# Side-chain chemistry at a nanobody interface with a winged-helix protein

A binder to this site must cover nonpolar side chains while accommodating the charged and polar groups among them, which are costly to remove from water without a partner. The site is a largely helical surface of the Ribonuclease R winged-helix domain-containing protein from Paraburkholderia, and the binder is a 116-residue nanobody. All structures and binding outcomes here are computed, not measured.

Target sequence: MKRDQDLLWGILAVLEASEKGDENDDSIAAALGKTHPDVSFEAIRHHLLLLDDRGLAVQHGAGNWRITDIGHNAVASNPAHVTHMHTRLNQ

Starting nanobody: QVQLQESGGGLVQAGGSLRLSCVASGRSISGDVMVWFRQAPGKERKFVAAILGTATRYAESVKGRFTISRDNAKNTVHLQMNSLKPEDTAVYYCHSVDLSTWRDYWGKGTQVTVSS

Computed backbone of the complex, before any changes:
């Protein structure tokens, strides 16, 4: 499965926007359907694992994910990649 | 070319301490996620610790014993390992993630051996 940079940033944006701090797989996929309508659930799971490997996201139980402090700093340091996604997710 | 060079590994008795260093050349790591991984023989590579800016994250098995830090002026990341246990025995790898491209860079690893 090829690495998709926009999908990596999109996932981080969804997780950061979470009011509860957690998002399940289905909620992440639904939110990303607004910006990545052709992306598969398998691709989303793969990119969540890539973020986990790097310490930017962490899995809490089956299918539940949250952003880490590392992930928050990545977003804060790269606002251009994420601002577009936040606008779409809130609309 | 981008290179990561680990140092500071060795043989230490249980309860002892080691300080690993990873010096980067070819690019600045100040904006990267810097990660330490470890791999015991015959096992999968495992996350140990990560740092970006002032934010840190640790594997549960090392919390309170290991500390990751960075010195951006020296383009270096460190792993201070205290209260070492035999299960900490592994090759420790330095890893950087370039957030502008999501490119990964890996060091060659440094052996840490903790004897009982």
């Amino acid at each position: 499965m090829k690495r998709d940079q926009d999908l990596l940033w999109g996932i981080l944006a969804v997780l950061e926007a979470s009011e509860k701090g957690d998002e399940n797989d289905d909620s992440i996929a639904a939110a990303l359907g607004k910006t990545h309508p052709d992306v598969s659930f398998e691709a989303i799971r793969h990119h969540l694992l890539l973020l986990d490997d790097r310490g930017l996201a962490v899995q809490h139980g089956a299918g539940n994910w949250r952003i880490t402090d590392i992930g928050h700093n990545a977003v804060a340091s790269n606002p251009a990649h994420v601002t577009h996604m936040h606008t779409r997710l809130n609309q | 070319q981008v290179q990561l060079q680990e140092s500071g590994g060795g043989l230490v008795q249980a309860g002892g301490s080691l300080r690993l260093s990873c010096v980067a050349s070819g690019r600045s790591i100040s904006g990267d996620v810097m990660v330490w991984f470890r791999q015991a023989p015959g096992k999968e590579r495992k996350f140990v610790a990560a740092i970006l800016g002032t934010a840190t994250r640790y594997a549960e098995s090392v919390k309170g014993r290991f500390t990751i830090s960075r010195d951006n002026a020296k383009n270096t990341v460190h792993l201070q390992m205290n209260s070492l246990k035999p299960e900490d025995t592994a090759v420790y790898y330095c890893h950087s993630v370039d957030l502008s491209t999501w490119r990964d860079y890996w060091g060659k690893g440094t052996q840490v051996t903790v004897s009982s």

Numbering is sequential along each chain and follows no antibody scheme. In the starting model, the binder's CDR1 and CDR2 loops gather around target Ile70, while CDR3 reaches target Arg3, Arg54, Ala74 and the helix bearing Trp9. Each mutant is made from, and compared with, the best design so far, called the parent.

## 1. Thr54→Gly

With Thr54→Gly, binding is expected to stay level with the parent. This CDR2 position only grazes target Asn73 as either threonine or glycine, so the hydroxyl and methyl groups appear to contribute little. The mutation is not kept.

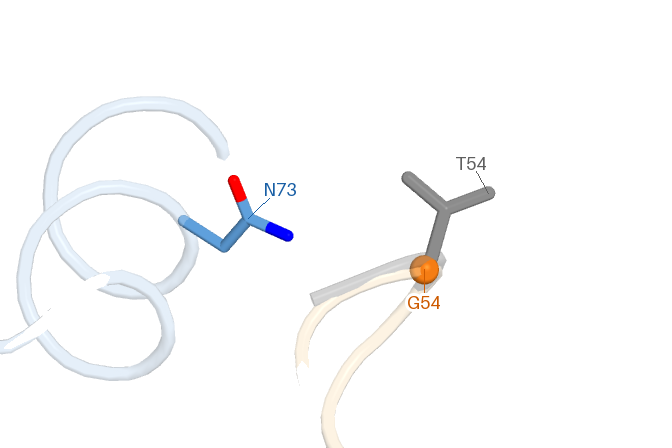
Thr54→Gly near target Asn73, with the old side chain in gray, the new in orange and target residues in blue. Dashes in these pictures mark polar contacts in a single prediction; a bond that most other predictions lack is treated as absent in the text.

## 2. Leu99→His

As for Leu99→His, the binder ends up with far worse predicted binding. Leu99 in CDR3 rests against target Ala74, whereas the mutant cannot be placed reliably on the target. A polar imidazole is plausibly a poor partner for the alanine's methyl group, and leucine stays.

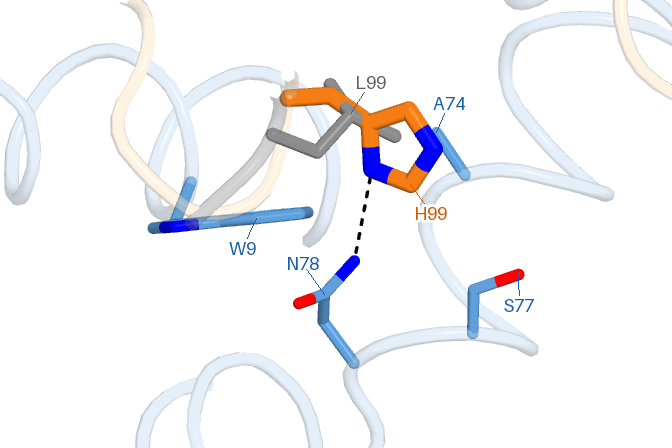
Leu99→His with target Trp9, Ala74, Ser77 and Asn78.

## 3. Leu52→Ile, Leu99→Gly and Asp104→Gln

The predicted effect of Leu52→Ile, Leu99→Gly and Asp104→Gln is to weaken the interaction greatly. In the parent, Leu52 lies against target Ile70, Asn73 and Ala74, with a backbone hydrogen bond to Asn73. Binder Leu99 also meets target Ala74, and binder Asp104 forms salt bridges with target Arg3 and Arg54.

The mutant has no dependable bound model and is discarded. Altered branching, a deleted nonpolar side chain and a lost negative charge could each contribute.

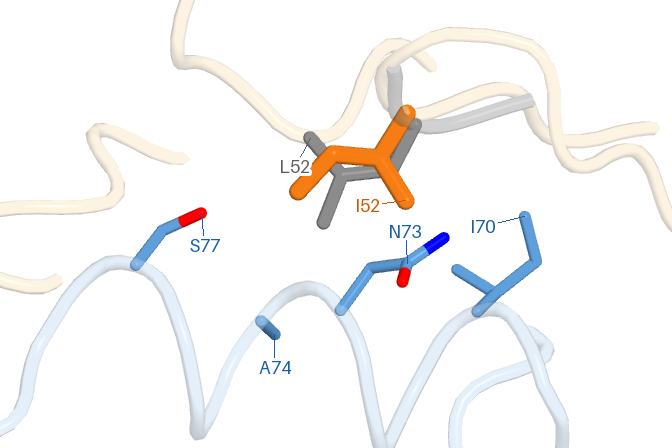
Leu52→Ile with target Ile70, Asn73, Ala74 and Ser77.

## 4. Thr56→Val

The Thr56→Val mutant is predicted to bind about as well as the parent. Both residues make only marginal contact from CDR2 to target Ile70, so replacing a hydroxyl with a methyl probably buries little extra surface. The parent is unchanged.

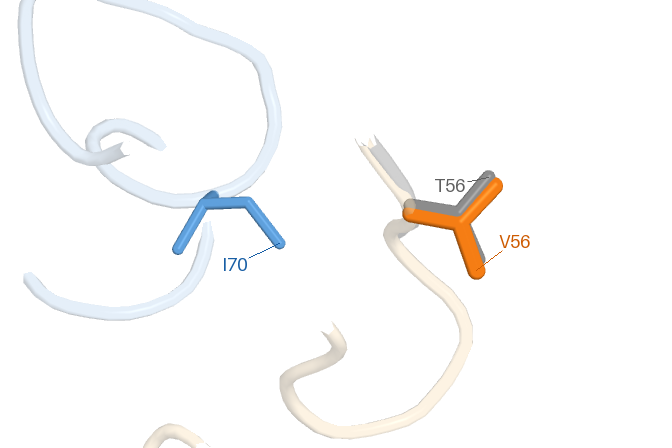
Thr56→Val with target Ile70.

## 5. Val33→Tyr

Once Val33→Tyr is introduced, binding is expected to fall far below that of the parent. Val33 in CDR1 sits against target Ile70, and no convincing complex emerges with tyrosine. The space may fit a compact aliphatic group but not a long phenolic one, so valine is retained.

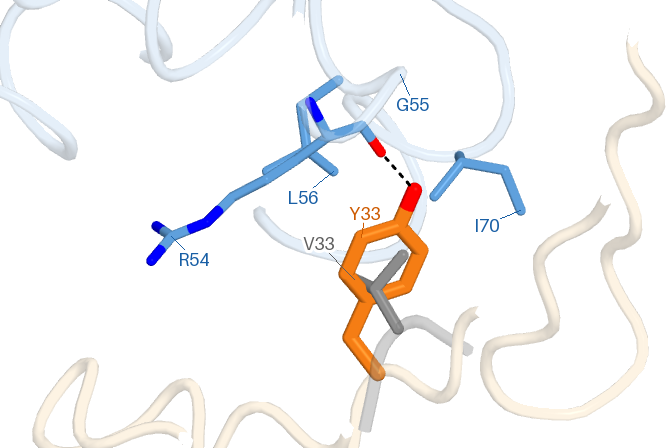
Val33→Tyr with target Arg54, Gly55, Leu56 and Ile70.

## 6. Arg57→Met

With Arg57→Met, modelled binding ends up about where it was. Methionine covers the same target residues as the CDR2 arginine: Gly55, Val58 and Thr68. This suggests that the contact does not depend on a positive charge. The parent keeps arginine.

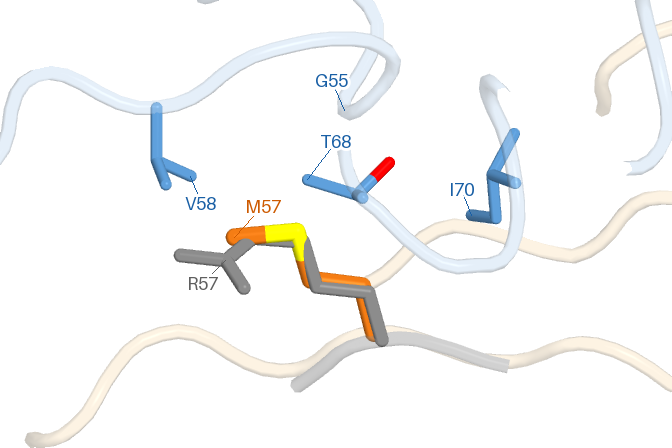
Arg57→Met with target Gly55, Val58, Thr68 and Ile70.

## 7. Gly31→Asn, Thr101→Ser and Arg103→Asp

Together, Gly31→Asn, Thr101→Ser and Arg103→Asp leave the predicted interaction essentially unchanged. Position 31 in CDR1 has no persistent target contact in either form. In CDR3, Ser101 preserves the backbone hydrogen bond to target Gln5, and Asp103 gives up only a glancing contact with target Arg3. Even a charge reversal seems tolerable at this edge of the interface, but the set is not adopted.

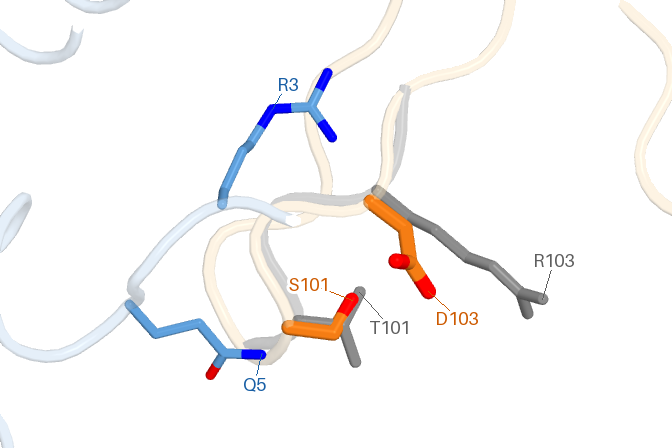
Thr101→Ser and Arg103→Asp with target Arg3 and Gln5.

## 8. Thr54→Gly, Ser100→Arg and Trp102→Phe

The mutant combining Thr54→Gly, Ser100→Arg and Trp102→Phe is predicted to bind worse. The parent's Trp102, in CDR3, nestles among target Gln5, Leu8, Trp9, Leu12, Leu51, Arg54 and Leu56. Phenylalanine retains the backbone hydrogen bond to target Arg3, but its packing shrinks to Leu8, Trp9 and Leu56.

Binder positions 54 and 100 still just brush target Asn73 and Gln5, respectively. An underfilled pocket is a likely explanation, although an effect of the new arginine cannot be excluded. The parent stands.

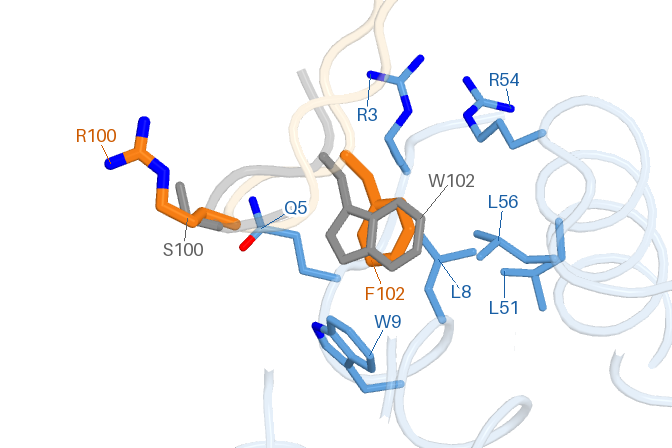
Trp102→Phe and Ser100→Arg with target Arg3, Gln5, Leu8, Trp9, Leu51, Arg54 and Leu56.

## 9. Trp102→Val

With Trp102→Val in place, binding is expected to decrease sharply relative to the parent. The mutant lacks a reliable bound orientation. Valine is hydrophobic but much smaller than tryptophan, so the target's leucine-rich pocket appears to need bulk as well as nonpolar character. This single mutation ties the loss directly to binder position 102, where tryptophan stays.

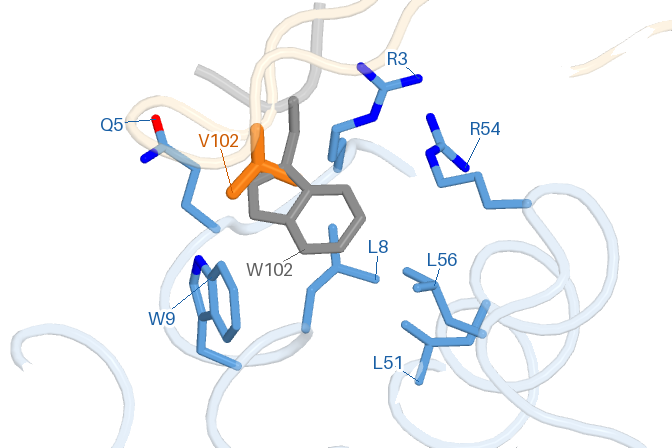
Trp102→Val with target Arg3, Gln5, Leu8, Trp9, Leu51, Arg54 and Leu56.

## 10. Arg57→Asn, Ser100→Thr and Asp104→Glu

As for Arg57→Asn, Ser100→Thr and Asp104→Glu, the nanobody is predicted to bind about as well as before. Asn57 trades contacts with target Gly55, Val58 and Thr68 for packing against Ile70, while binder Thr100 remains at the fringe of target Gln5. Binder Glu104 keeps the salt bridges to target Arg3 and Arg54 and also lies against the latter.

Either acid thus seems able to pair with these arginines, although offsetting effects are possible. None of the mutations is kept.

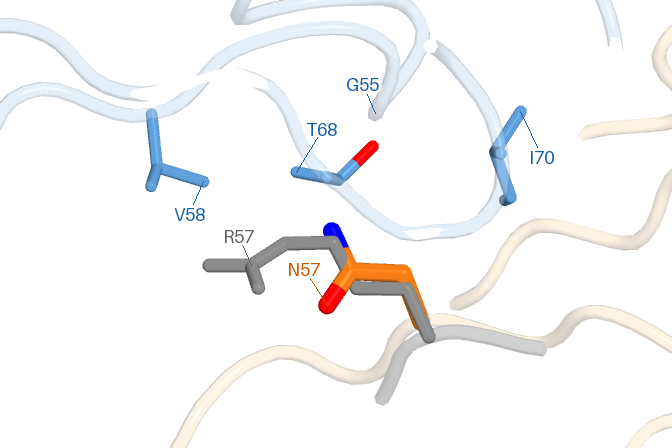
Arg57→Asn with target Gly55, Val58, Thr68 and Ile70.

## 11. Leu99→Pro

Leu99→Pro weakens the predicted interaction with the target. The mutant's placement is too uncertain to show whether anything replaces leucine's contact with target Ala74. Proline is nonpolar, but its ring reaches less far and restricts the backbone, and either property could explain the loss. Leucine remains.

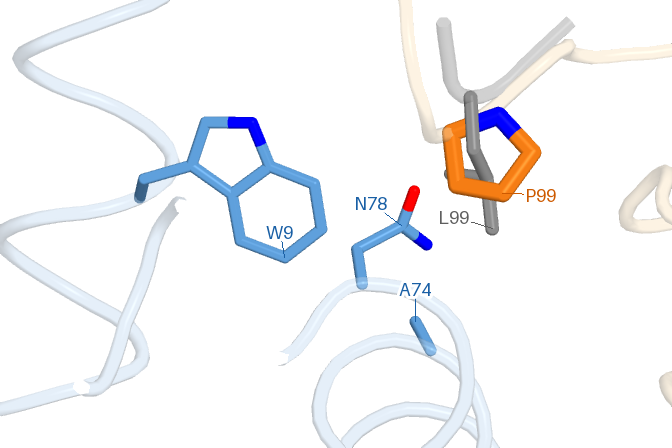
Leu99→Pro with target Trp9, Ala74 and Asn78.

## 12. Leu52→Thr, Thr54→Glu and Ala55→Phe

The mutant carrying Leu52→Thr, Thr54→Glu and Ala55→Phe is computed to bind far worse. In the parent, these CDR2 residues face one target helix: Leu52 covers its Ile70, Asn73 and Ala74, Thr54 skims its Asn73, and Ala55 fits against its Asp69 and Ile70.

No trustworthy complex is obtained, and the set is dropped. Lost leucine packing, crowding by phenylalanine and added negative charge near target Asp69 are all possible causes.

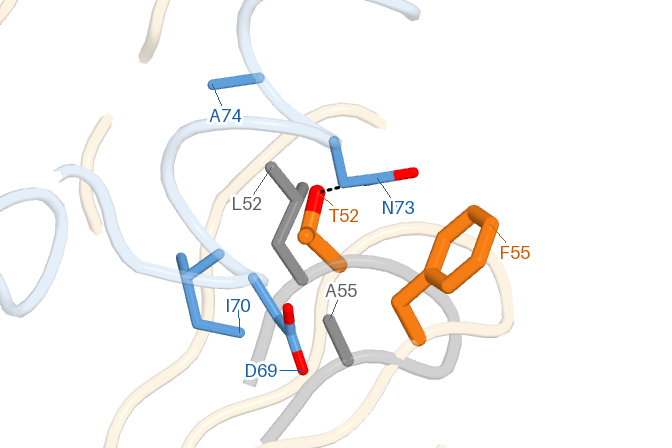
Leu52→Thr and Ala55→Phe with target Asp69, Ile70, Asn73 and Ala74.

## 13. Ile51→Leu

After Ile51→Leu, binding is expected to remain on a par with the parent. Either isomer scarcely reaches target Ile70, so the branching of this CDR2 side chain seems to matter little at the interface. Isoleucine is retained.

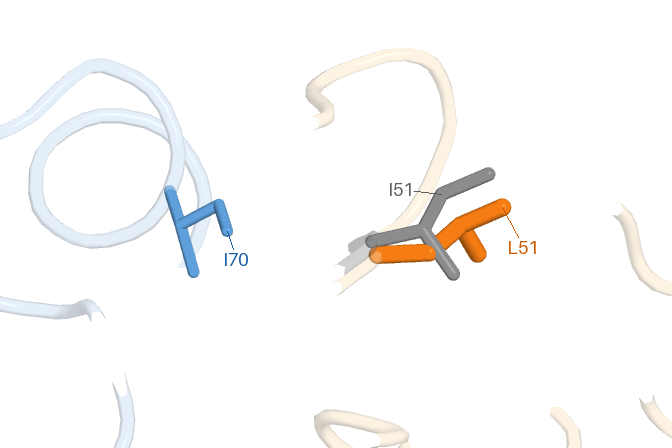
Ile51→Leu with target Ile70.

## 14. Leu99→Gly

With Leu99→Gly alone, predicted binding ends up far worse. Glycine removes the side chain that meets target Ala74, and the bound arrangement becomes uncertain. This mutation could by itself account for the loss in mutant 3, though that does not clear the other mutations there.

Histidine, proline and glycine all fall short, proline by the least, which suggests a preference for aliphatic bulk. The parent keeps Leu99.

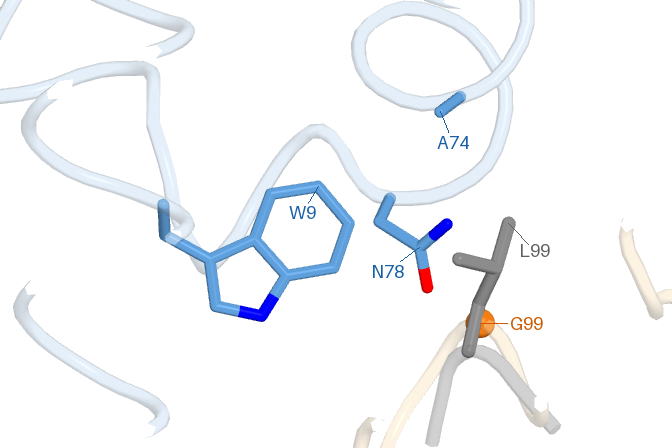
Leu99→Gly with target Trp9, Ala74 and Asn78.

## 15. His95→Phe

The predicted effect of His95→Phe is to strengthen the interaction. At the base of CDR3, histidine hardly reaches target Arg54, whereas phenylalanine settles against it. Arginine's methylene chain and flat guanidinium group are both good partners for a phenyl ring, which may explain the gain. This mutant becomes the parent.

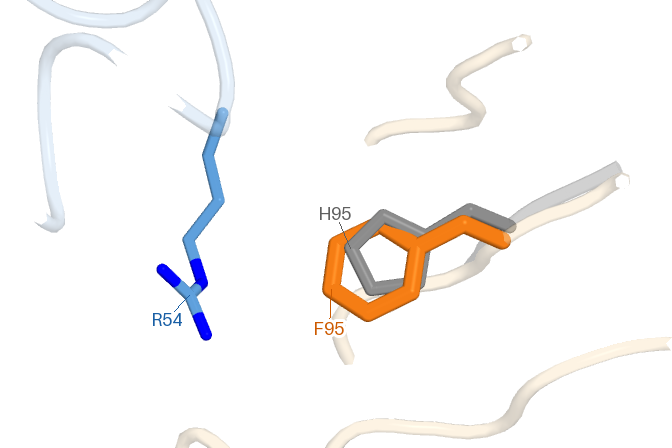
His95→Phe with target Arg54.

## 16. Ser100→Pro

The Ser100→Pro mutant is predicted to bind better than its Phe95 parent. Serine makes only a faint contact with target Gln5. Proline rests against target Trp9 and His81 and gains a backbone hydrogen bond to Trp9, presumably through its carbonyl, since it has no amide hydrogen.

Proline rings pair well with aromatic side chains, and this one may also steady CDR3 in a suitable shape. The mutation is carried forward.

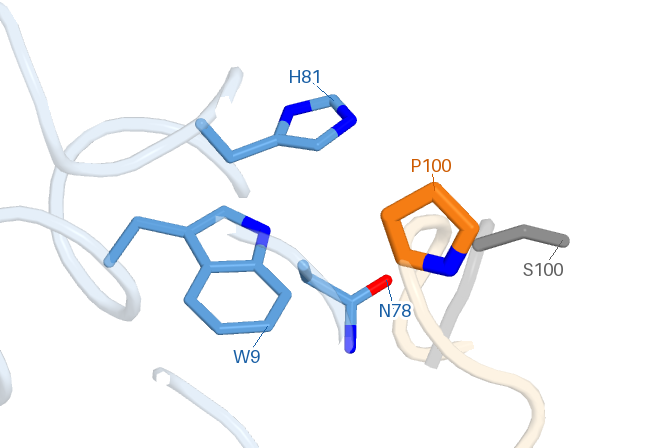
Ser100→Pro with target Trp9, Asn78 and His81.

## 17. Leu52→Val, Phe95→Tyr and Trp102→Tyr

Once Leu52→Val, Phe95→Tyr and Trp102→Tyr are combined, binding is expected to drop steeply relative to the parent. The replaced residues contact the target's Ile70 helix, Arg54 and leucine-rich pocket, respectively, and the mutant cannot be positioned with confidence. Valine has a shorter reach than leucine, and each tyrosine brings a hydroxyl that may be costly to bury. These effects cannot be separated, and the parent stands.

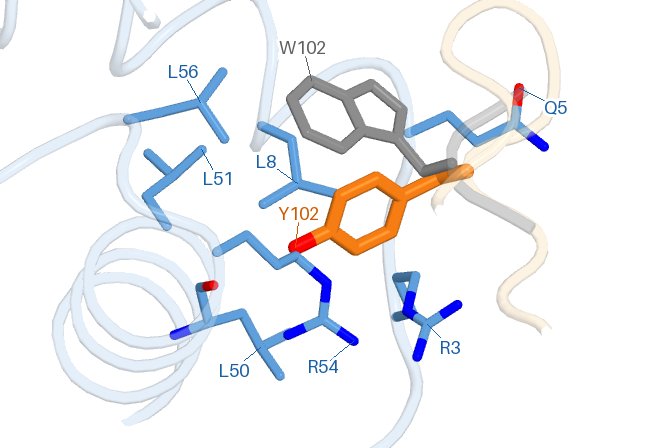
Trp102→Tyr, with the mutant superimposed on the parent's pose, among target Arg3, Gln5, Leu8, Leu50, Leu51, Arg54 and Leu56.

## 18. Gly53→Leu, Asp98→Glu and Arg103→Asp

As for Gly53→Leu, Asp98→Glu and Arg103→Asp, the binder ends up with better predicted binding. Leu53 in CDR2 lies against target Asn73, which glycine only grazes. Binder position 98 has no lasting target contact before or after, and Asp103 loses arginine's slight contact with target Arg3.

The added packing is a plausible source of the gain, and less positive charge near target Arg3 might also help, but no mutant isolates either effect. All three mutations are kept.

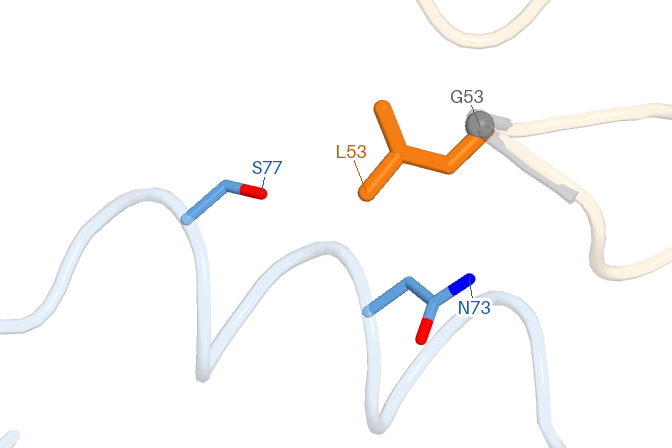
Gly53→Leu with target Asn73 and Ser77.

## The resulting design

The best design overall is mutant 18, which carries Gly53→Leu, His95→Phe, Asp98→Glu, Ser100→Pro and Arg103→Asp. It is predicted to bind far better than the starting nanobody, and its interface is modelled with moderate confidence.

Final sequence: QVQLQESGGGLVQAGGSLRLSCVASGRSISGDVMVWFRQAPGKERKFVAAILLTATRYAESVKGRFTISRDNAKNTVHLQMNSLKPEDTAVYYCFSVELPTWDDYWGKGTQVTVSS

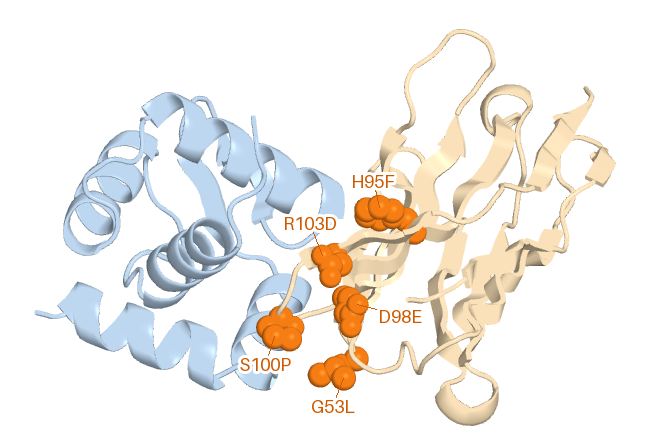
The whole final complex, with the target in pale blue, the binder in pale orange and side chains that differ from the start as orange spheres.

## What the target wants from a binder

The predictions favor a CDR3 with well-fitted nonpolar side chains: Trp102 in the target's leucine-rich pocket, Leu99 against target Ala74 and Trp9, Pro100 against target Trp9 and His81, and Phe95 against target Arg54. Either acid at binder position 104 pairs with target Arg3 and Arg54, although the need for that charge is not tested alone.

Along the target's Ile70 helix, they favor compact Val33 on the binder. Binder Leu52, Leu53 and a small Ala55 also appear suitable, on evidence from combined mutations only. The substitutions tried at binder positions 31, 51, 56, 57 and 101 make little predicted difference, as does glycine at 54.

The predictions argue against shrinking binder Trp102, replacing Leu99 with a short or polar residue, and putting a side chain as bulky as tyrosine at position 33. They favor preserving the established nonpolar contacts and adding packing at nearby positions that only brush the target.